The target was the enamine deaminase RidA from Alphaproteobacteria.

Target sequence: MSRKQVFGSSHVPLSPAVRAGDFVFVSGQVPVRADGTVVDGGIEPQTRQVLENVKAALALAGATMDDVVKTTVWIEDARDFGGMNKVYGSVFAKEPPARTTVESRLMIDIKVEIEAVAYAPVK

Starting nanobody, numbered sequentially rather than by an antibody scheme: QLQLVESGGGLVQAGGSLRLSCTASGSADLLGWFRQGPGKEREFVAVINYVMGGIYYVDSVKGRFTISRDNAKNTLYLQMNSLKSEDTAVYYCAAKEYYYRPSYDYWGKGTRVTVSS

Structure prediction before any mutation:
């Protein structure tokens, strides 16, 4: 069956990336470095790390940031919207994906979390 | 509660080798090594990241240290080659049960490595 392919692993019941046909779904990414440490320095460095993590998760399934068609952005404090958006815009400068942005308490003490959906047809 | 027990520390001459072991009582998203030298803050050394895959090292040990795991024994290893006096430290096994936690949750008591010149 080719309905669902999972990429990466986790101690909790989630997959970093899932491919279903031409679409890749990336679990919400947080501002944690590959070595497991949280990025300090506020919304801008945290957003940068989150987007790098989205890129890395997409790559597990053979997709790129250019393939992203939808993002959802959670910000702990709406006053950080400008700082988040500055970094986000530098990554998604050309043909930005559809986006939902909301203010919400996050599961850990961080300022931003982003999930993504990519359209990346297999050739 | 995840328990981590280190072993294998000791005195070794510069240029020598040691292998550290860490037995874990369970699983975690990240499993790795930190160290704390005399008068210094604790620093990251090496980690296995099971979430995204991959092995990561601090620059000062790249090419000299190798992290590995024996899944059957649930044991993490740190092979330390070409040791320098700067590698003298207490080495700690550490685990982050959930990748999304802000810090490493579990720590061993440490094993001392002394590199003599």
């Amino acid at each position: 069956m080719s309905r669902k392919q999972v990429f990466g692993s986790s101690h909790v019941p989630l997959s970093p990336a899932v491919r279903a046909g031409d679409f890749v779904f990336v679990s919400g990414q947080v501002p944690v470095r590959a070595d497991g440490t949280v990025v300090d320095g506020g919304i801008e460095p945290q957003t940068r790390q989150v987007l790098e993590n989205v890129k890395a998760a997409l790559a597990l399934a053979g997709a790129t940031m250019d393939d992203v068609v939808k993002t959802t952005v959670w910000i702990e404090d709406a006053r950080d919207f400008g700082g988040m958006n500055k970094v986000y815009g530098s990554v998604f400068a050309k043909e930005p994906p559809a986006r939902t942005t909301v203010e919400s308490r996050l599961m850990i003490d961080i300022k931003v979390e982003i999930e993504a959906v990519a359209y990346a047809p297999v050739k | 509660q995840l328990q981590l027990v280190e072993s294998g520390g000791g005195l070794v001459q510069a240029g020598g080798s040691l292998r550290l072991s860490c037995t874990a009582s369970g699983s975690a998203d990240l499993l790795g090594w930190f160290r704390q030298g005399p008068g210094k803050e604790r620093e990251f050394v090496a980690v296995i990241n099971y979430v995204m895959g991959g092995i990561y090292y601090v620059d000062s040990v790249k090419g000299r240290f190798t992290i590995s795991r024996d899944n059957a024994k649930n044991t993490l290893y740190l092979q330390m080659n070409s040791l320098k006096s700067e590698d003298t430290a207490v080495y700690y096994c550490a685990a982050k049960e959930y990748y999304y936690r802000p810090s490493y949750d579990y720590w061993g008591k440490g094993t001392r490595v002394t590199v003599s010149s």

All structures and mutational effects were computed from models of the binding interface, and none was measured.

## Mutant 1: Tyr56Phe

Binder Tyr56, beside CDR2, rested against target Ala34. Removing its hydroxyl was computed to be unfavorable, and the starting design remained the reference. The mutant could not be placed reliably on the target, so its contacts offered no explanation.

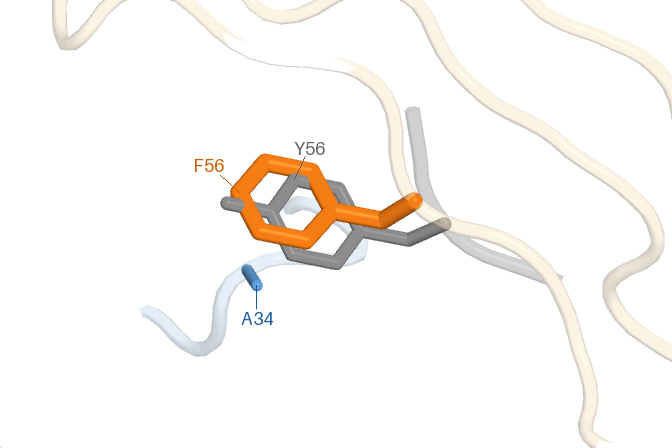
Tyr56Phe near target Ala34, with the old side chain in gray, the new one in orange and the target in blue. Throughout, dashed lines are the polar contacts of just the one model drawn; the text goes by what most predictions agree on, which may be fewer bonds.

## Mutant 2: Leu30Phe

In CDR1, binder Leu30 touched target Asp35. Phenylalanine was predicted to be strongly beneficial, and this mutant became the reference. The ring reached both Asp35 and Gly36, probably covering more of the backbone that glycine leaves exposed. Binder Tyr99 also exchanged its contacts with target Val32 for packing against Val12, Leu14 and Val30.

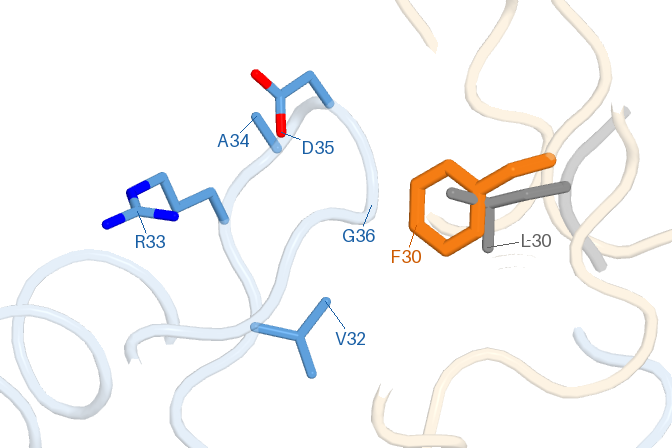
Leu30Phe beside the target loop from Val32 to Gly36.

## Mutant 3: Phe30Gln

Glutamine replaced binder Phe30, which lay against target Asp35 and Gly36. Computed binding went down sharply, and Phe30 was kept. The nanobody adopted a different orientation in which Gln30 only grazed those residues, suggesting that a flexible amide was a poor substitute for a flat ring.

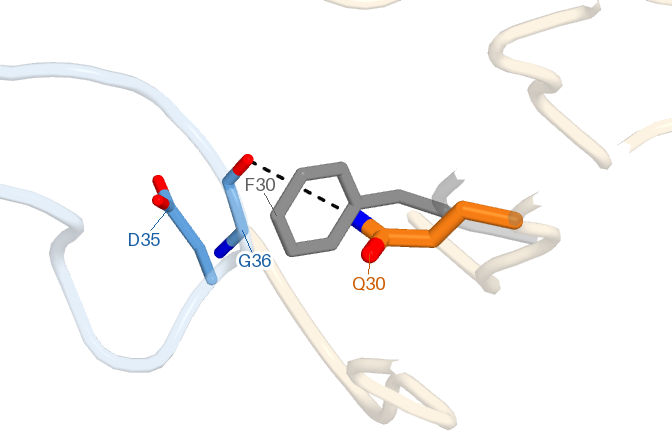
Phe30Gln with target Asp35 and Gly36, the reference binder superimposed on the mutant.

## Mutant 4: Tyr104Asn

Binder Tyr104, late in CDR3, hydrogen-bonded to the backbone of target Asp35 and contacted Gly36. Asparagine was computed to be highly unfavorable and was not retained. The binder sat differently, with no stable target contact from Asn104, which was probably too short to reach the loop.

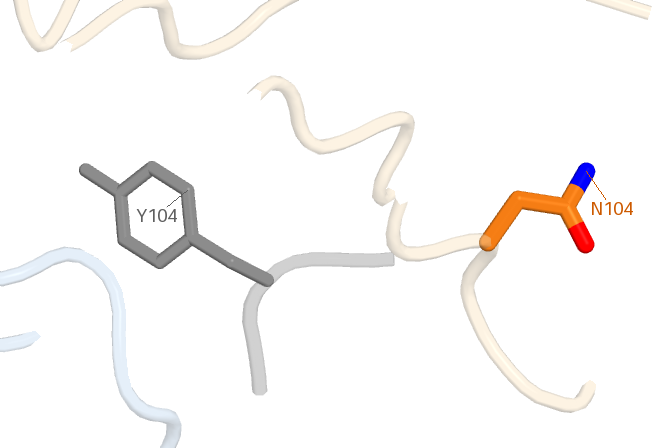
Tyr104Asn with the reference binder overlaid on the mutant and no target residue near enough to show.

## Mutant 5: Asp29Thr

Binder Asp29 in CDR1 lay against target Ser10 and His11, hydrogen-bonding to the serine and to the histidine backbone. Threonine was predicted to be strongly deleterious, leaving the reference unchanged. Thr29 made no lasting contact in the rearranged complex. Its single hydroxyl likely could not replace the two acceptor oxygens of a carboxylate.

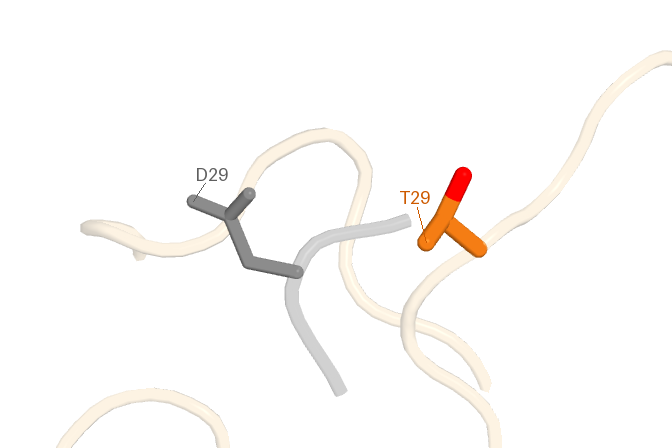
Asp29Thr with the reference binder aligned to the mutant and no target residue within drawing range.

## Mutant 6: Tyr104Ala

Alanine removed the phenol through which binder Tyr104 engaged target Asp35 and Gly36. Computed binding went down, and tyrosine stayed. The binding orientation changed and Ala104 had no consistent partner, again suggesting a need for reach. The contacts did not explain why alanine cost less than asparagine.

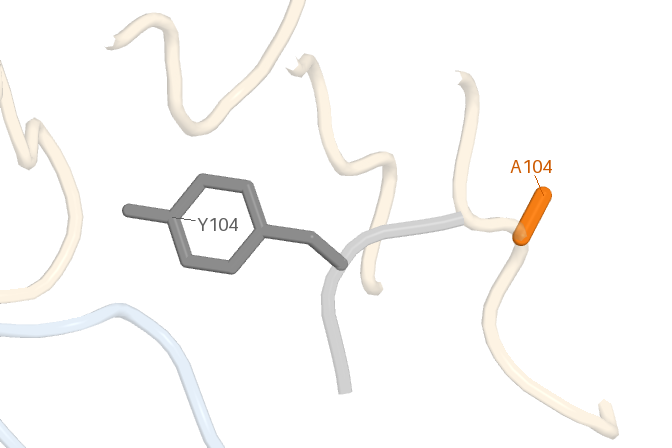
Tyr104Ala with the reference binder superimposed on the mutant and no target residue close enough to appear.

## Mutant 7: Tyr100Gly

Binder Tyr100 in CDR3 contacted target Val12 and Ile108. Deleting its side chain was predicted to be neutral, and the reference was kept. Gly100 only brushed Ile108, and binder Asp29 and Lys96 each lost a hydrogen bond. New packing elsewhere, including binder Phe30 against target Val32 and binder Met52 against target Asn53, may have compensated.

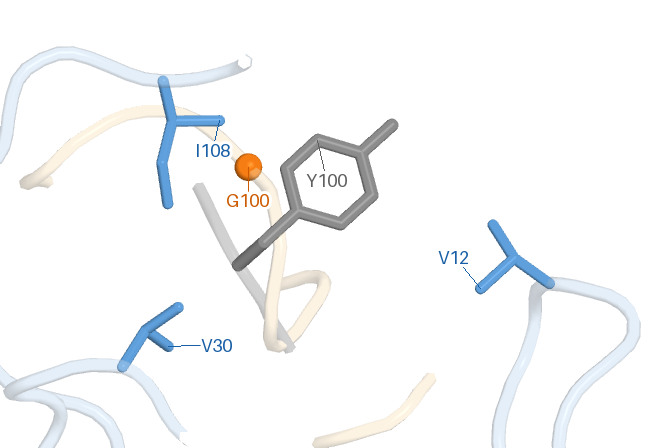
Tyr100Gly with target Val12, Val30 and Ile108.

## Mutant 8: Tyr104Leu

Leucine replaced binder Tyr104, the partner of target Gly36 and the Asp35 backbone. The mutation was computed to be very unfavorable and was discarded. No dependable binding arrangement emerged. Together with the asparagine and alanine mutants, this suggested that the site needed tyrosine's ring, its hydroxyl or both.

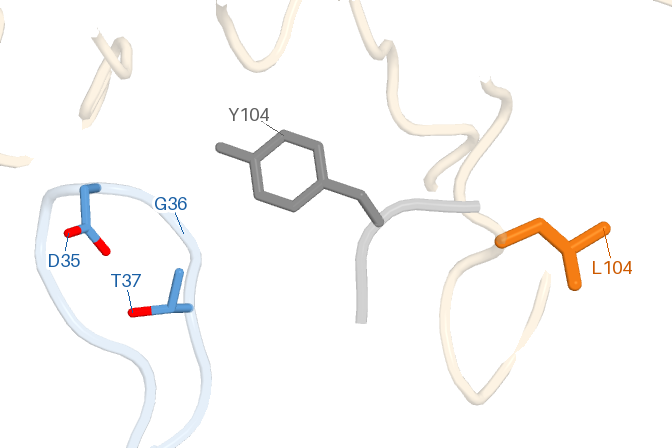
Tyr104Leu overlaid on the reference complex, with target Asp35, Gly36 and Thr37.

## Mutant 9: Asp29Gln

Binder Asp29, hydrogen-bonded to target Ser10 and the His11 backbone, was changed to glutamine. Computed binding fell steeply, so aspartate remained. The mutant's placement was uncertain. Since glutamine and threonine can both form hydrogen bonds, the position appeared to depend on aspartate's particular geometry or charge.

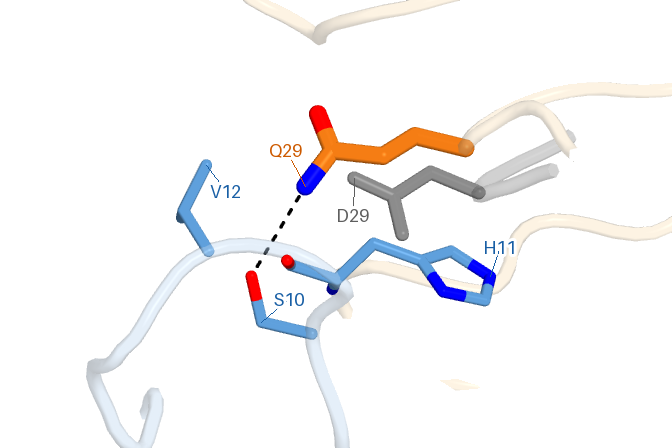
Asp29Gln with target Ser10, His11 and Val12.

## Mutant 10: Phe30Asn

Asparagine replaced the binder Phe30 ring that covered target Asp35 and Gly36. It was predicted to be highly deleterious and was not carried forward. The binder shifted, leaving Asn30 in marginal contact with target His11. Although contacts formed elsewhere, binder Ser27 and Asp29 lost hydrogen bonds to target His11 and Ser10, respectively. The ring may therefore have helped position CDR1.

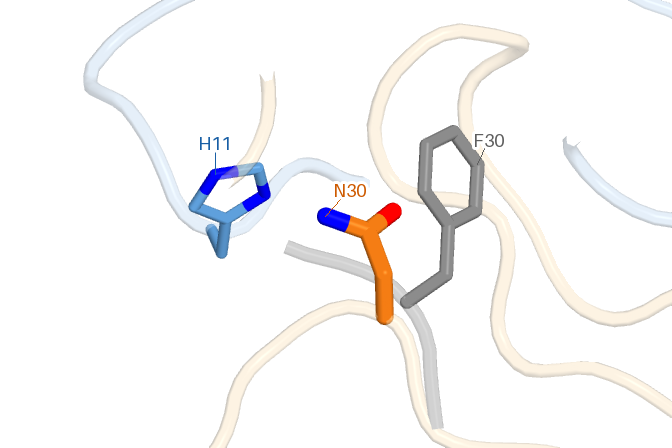
Phe30Asn near target His11, with the reference binder aligned to the mutant.

## Mutant 11: Lys96Thr

Near the start of CDR3, binder Lys96 donated a hydrogen bond to the backbone of target Gly36. Threonine was computed to be strongly unfavorable, and the reference stood. No reliable complex was obtained, but a short, branched side chain would plausibly fail to span the distance that lysine covered.

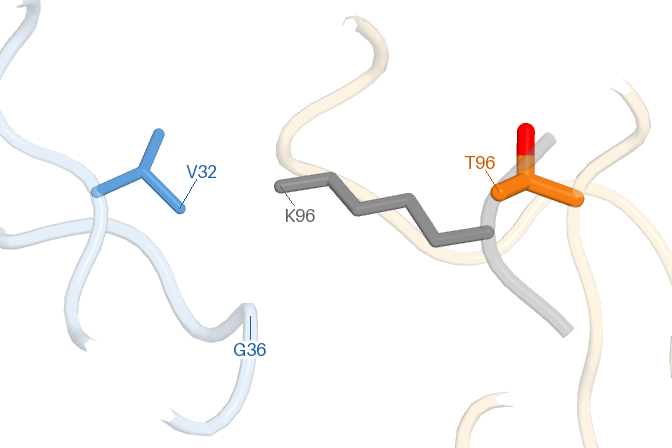
Lys96Thr superimposed on the reference complex, with target Val32 and Gly36.

## Mutant 12: Val51Tyr

Binder Val51 in CDR2 shared a main-chain hydrogen bond with target Ser9. With tyrosine, computed binding went up, giving a new reference, Leu30Phe/Val51Tyr. Tyr51 preserved that bond, packed against target Ser10 and Pro16, and hydrogen-bonded to Gln29. The gain likely came from adding a ring and a polar tip where only the backbone had been engaged.

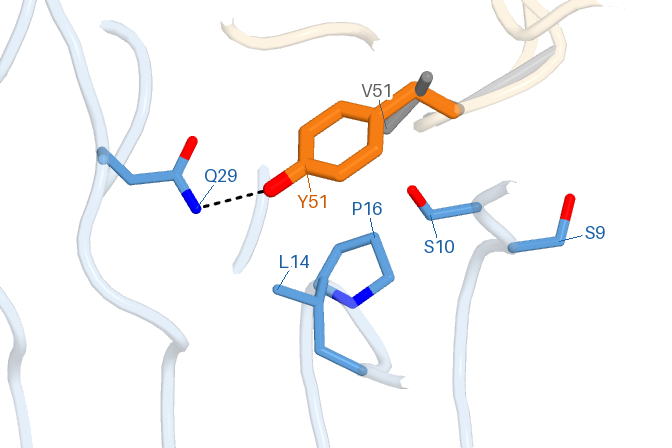
Val51Tyr with target Ser9, Ser10, Leu14, Pro16 and Gln29.

## Mutant 13: Tyr100Phe

This mutation removed the hydroxyl from binder Tyr100, which touched target Val12 and Ile108. Computed binding was essentially unchanged, and tyrosine was retained. Phe100 kept both nonpolar contacts, implying that the hydroxyl contributed little in this background.

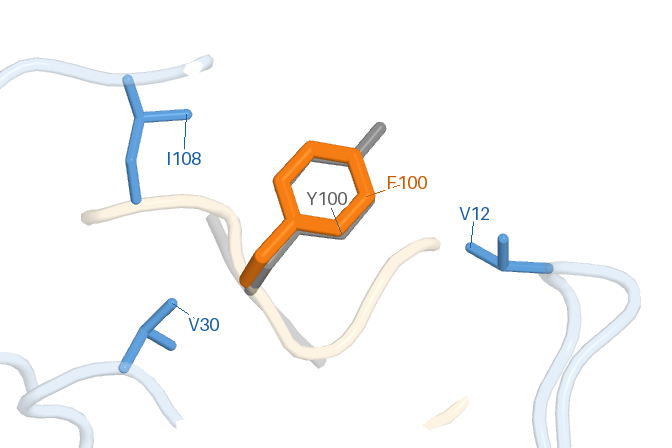
Tyr100Phe beside target Val12, Val30 and Ile108.

## Mutant 14: Pro102Phe

Binder Pro102 in CDR3 rested on target Val38. Phenylalanine was predicted to be beneficial, and Leu30Phe/Val51Tyr/Pro102Phe became the reference. Phe102 contacted target Asp109 as well as Val38. Neighboring residues lost some packing but gained hydrogen bonds, from binder Glu97 to target His11 and from binder Tyr99 to target Gln29. Both the larger surface and release of proline's backbone constraint may have contributed.

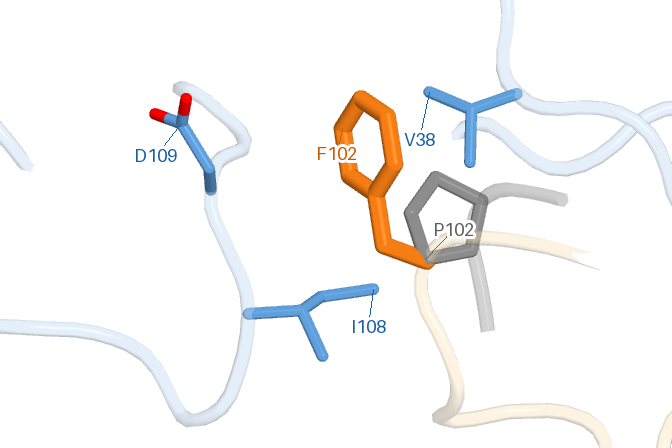
Pro102Phe with target Val38, Ile108 and Asp109.

## Mutant 15: Tyr99Lys

Binder Tyr99 in CDR3 now lay against target Gln29, Val30 and Val32, with hydrogen bonds to Gln29, Asn53 and the Val30 backbone. Lysine was computed to be highly unfavorable and was rejected. The model gave no well-defined complex. A flexible, charged chain probably could not reproduce this combination of packing and directed polar contacts.

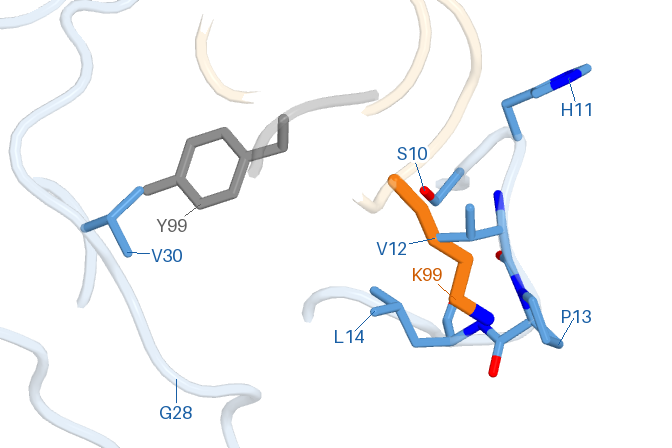
Tyr99Lys overlaid on the reference complex, with target Ser10 through Leu14, Gly28 and Val30.

## Mutant 16: Asn49Val

In CDR2, binder Asn49 hydrogen-bonded to the backbone of target Ala34. Valine sent computed binding far down, so asparagine was kept. The binder could not be positioned with confidence. Valine's side chain cannot form hydrogen bonds, making loss of that link a likely cause.

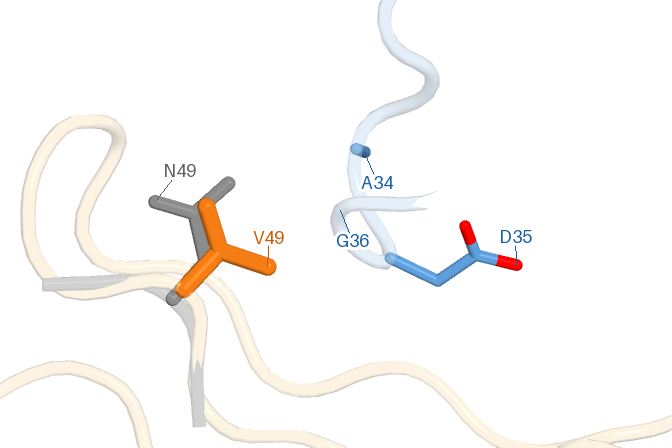
Asn49Val aligned to the reference complex, with target Ala34, Asp35 and Gly36.

## Mutant 17: Tyr99Arg

Arginine replaced binder Tyr99 amid target Gln29, Val30, Val32 and Asn53. The predicted effect was strongly deleterious, and the reference was unchanged. Arg99 formed a salt bridge with target Glu113, but the binder moved, and its Lys96 and Tyr100 lost hydrogen bonds to the target backbone at Gly36 and Gly28. The charge pair apparently could not offset the disrupted network.

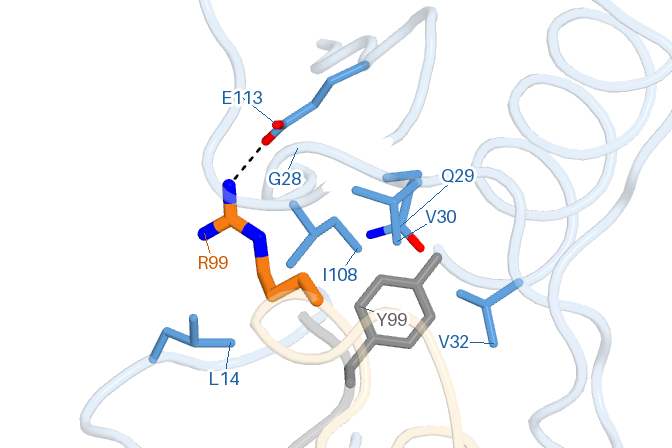
Tyr99Arg among target residues including Gln29, Val30, Val32 and Glu113.

## Mutant 18: Phe30Arg

Binder Phe30, seated against target Asp35 and Gly36, was mutated to arginine. Computed binding dropped greatly, and phenylalanine stayed. Despite the nearby aspartate, no trustworthy binding mode was found. As with glutamine and asparagine, the result suggested that this patch favored nonpolar packing over polar pairing.

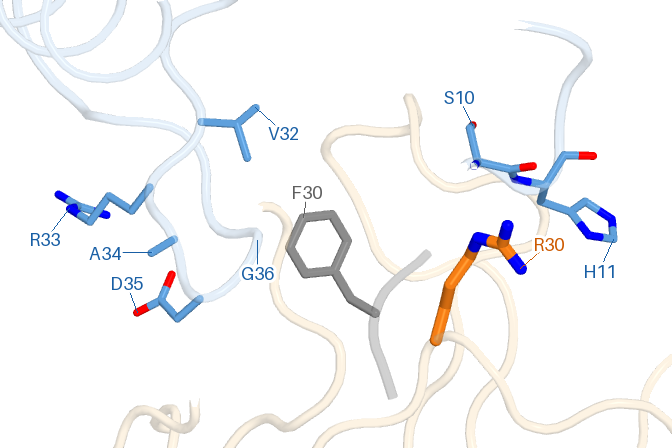
Phe30Arg superimposed on the reference complex, with target Ser10, His11 and Val32 through Gly36.

## Mutant 19: Tyr100Arg

In the current reference, binder Tyr100 contacted target Leu14, Gly28 and Val30 and hydrogen-bonded to the Gly28 backbone. Arginine was computed to be unfavorable and was not adopted. It only skimmed target Val38 and Ile108, while binder Asp29 and Lys96 lost hydrogen bonds. Charge may have suited this largely nonpolar patch poorly. Glycine had been tolerated, but in an earlier background where Tyr100 had different partners.

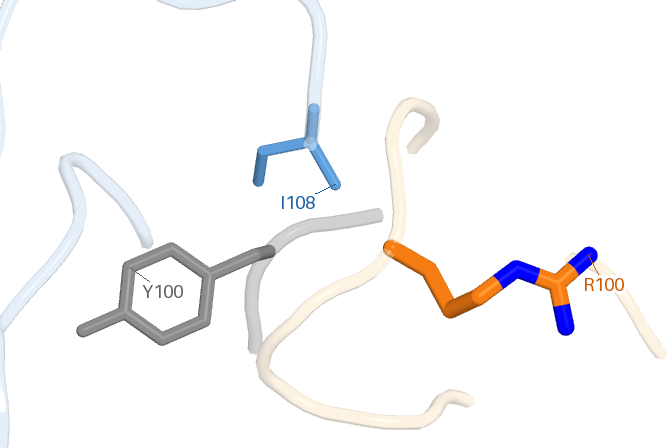
Tyr100Arg near target Ile108, with the reference binder overlaid on the mutant.

## Final design and predicted preferences

The best design was Leu30Phe/Val51Tyr/Pro102Phe, with computed binding far above that of the starting nanobody.

Final sequence: QLQLVESGGGLVQAGGSLRLSCTASGSADFLGWFRQGPGKEREFVAVINYYMGGIYYVDSVKGRFTISRDNAKNTLYLQMNSLKSEDTAVYYCAAKEYYYRFSYDYWGKGTRVTVSS

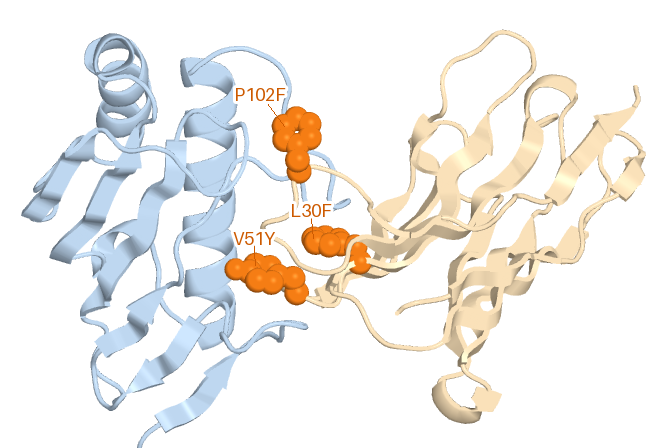
The final complex, with the target in pale blue, the binder in pale orange and the side chains of Leu30Phe/Val51Tyr/Pro102Phe as orange spheres.

The predictions favored aromatic packing against the target's loops, combined with hydrogen bonds to their backbone. Along target Ala34 to Gly36, the preferred binder residues were Phe30 for a flat nonpolar face, Asn49, Lys96 and Tyr104 as donors of suitable reach, and tyrosine over phenylalanine at position 56. At target Ser9 to His11, the models favored the short carboxylate of binder Asp29 and a tyrosine at binder position 51, which also reached target Pro16 and Gln29.

In CDR3, Tyr99 supplied both packing and hydrogen bonds around target Gln29 to Val32, while an aromatic residue at binder position 102 covered target Val38 and Asp109. Binder Met52 lay against the target helix spanning Asn53 to Leu60, although its preferences were not tested. Binder position 100 was the most permissive of those varied, accepting glycine or phenylalanine before Pro102Phe was introduced.

The predictions disfavored polar residues at binder position 30, smaller side chains at 96 and 104, neutral replacements for Asp29, and valine in place of Asn49. They also argued against positive charge at positions 30, 99 and 100, even where an acidic target residue lay within reach.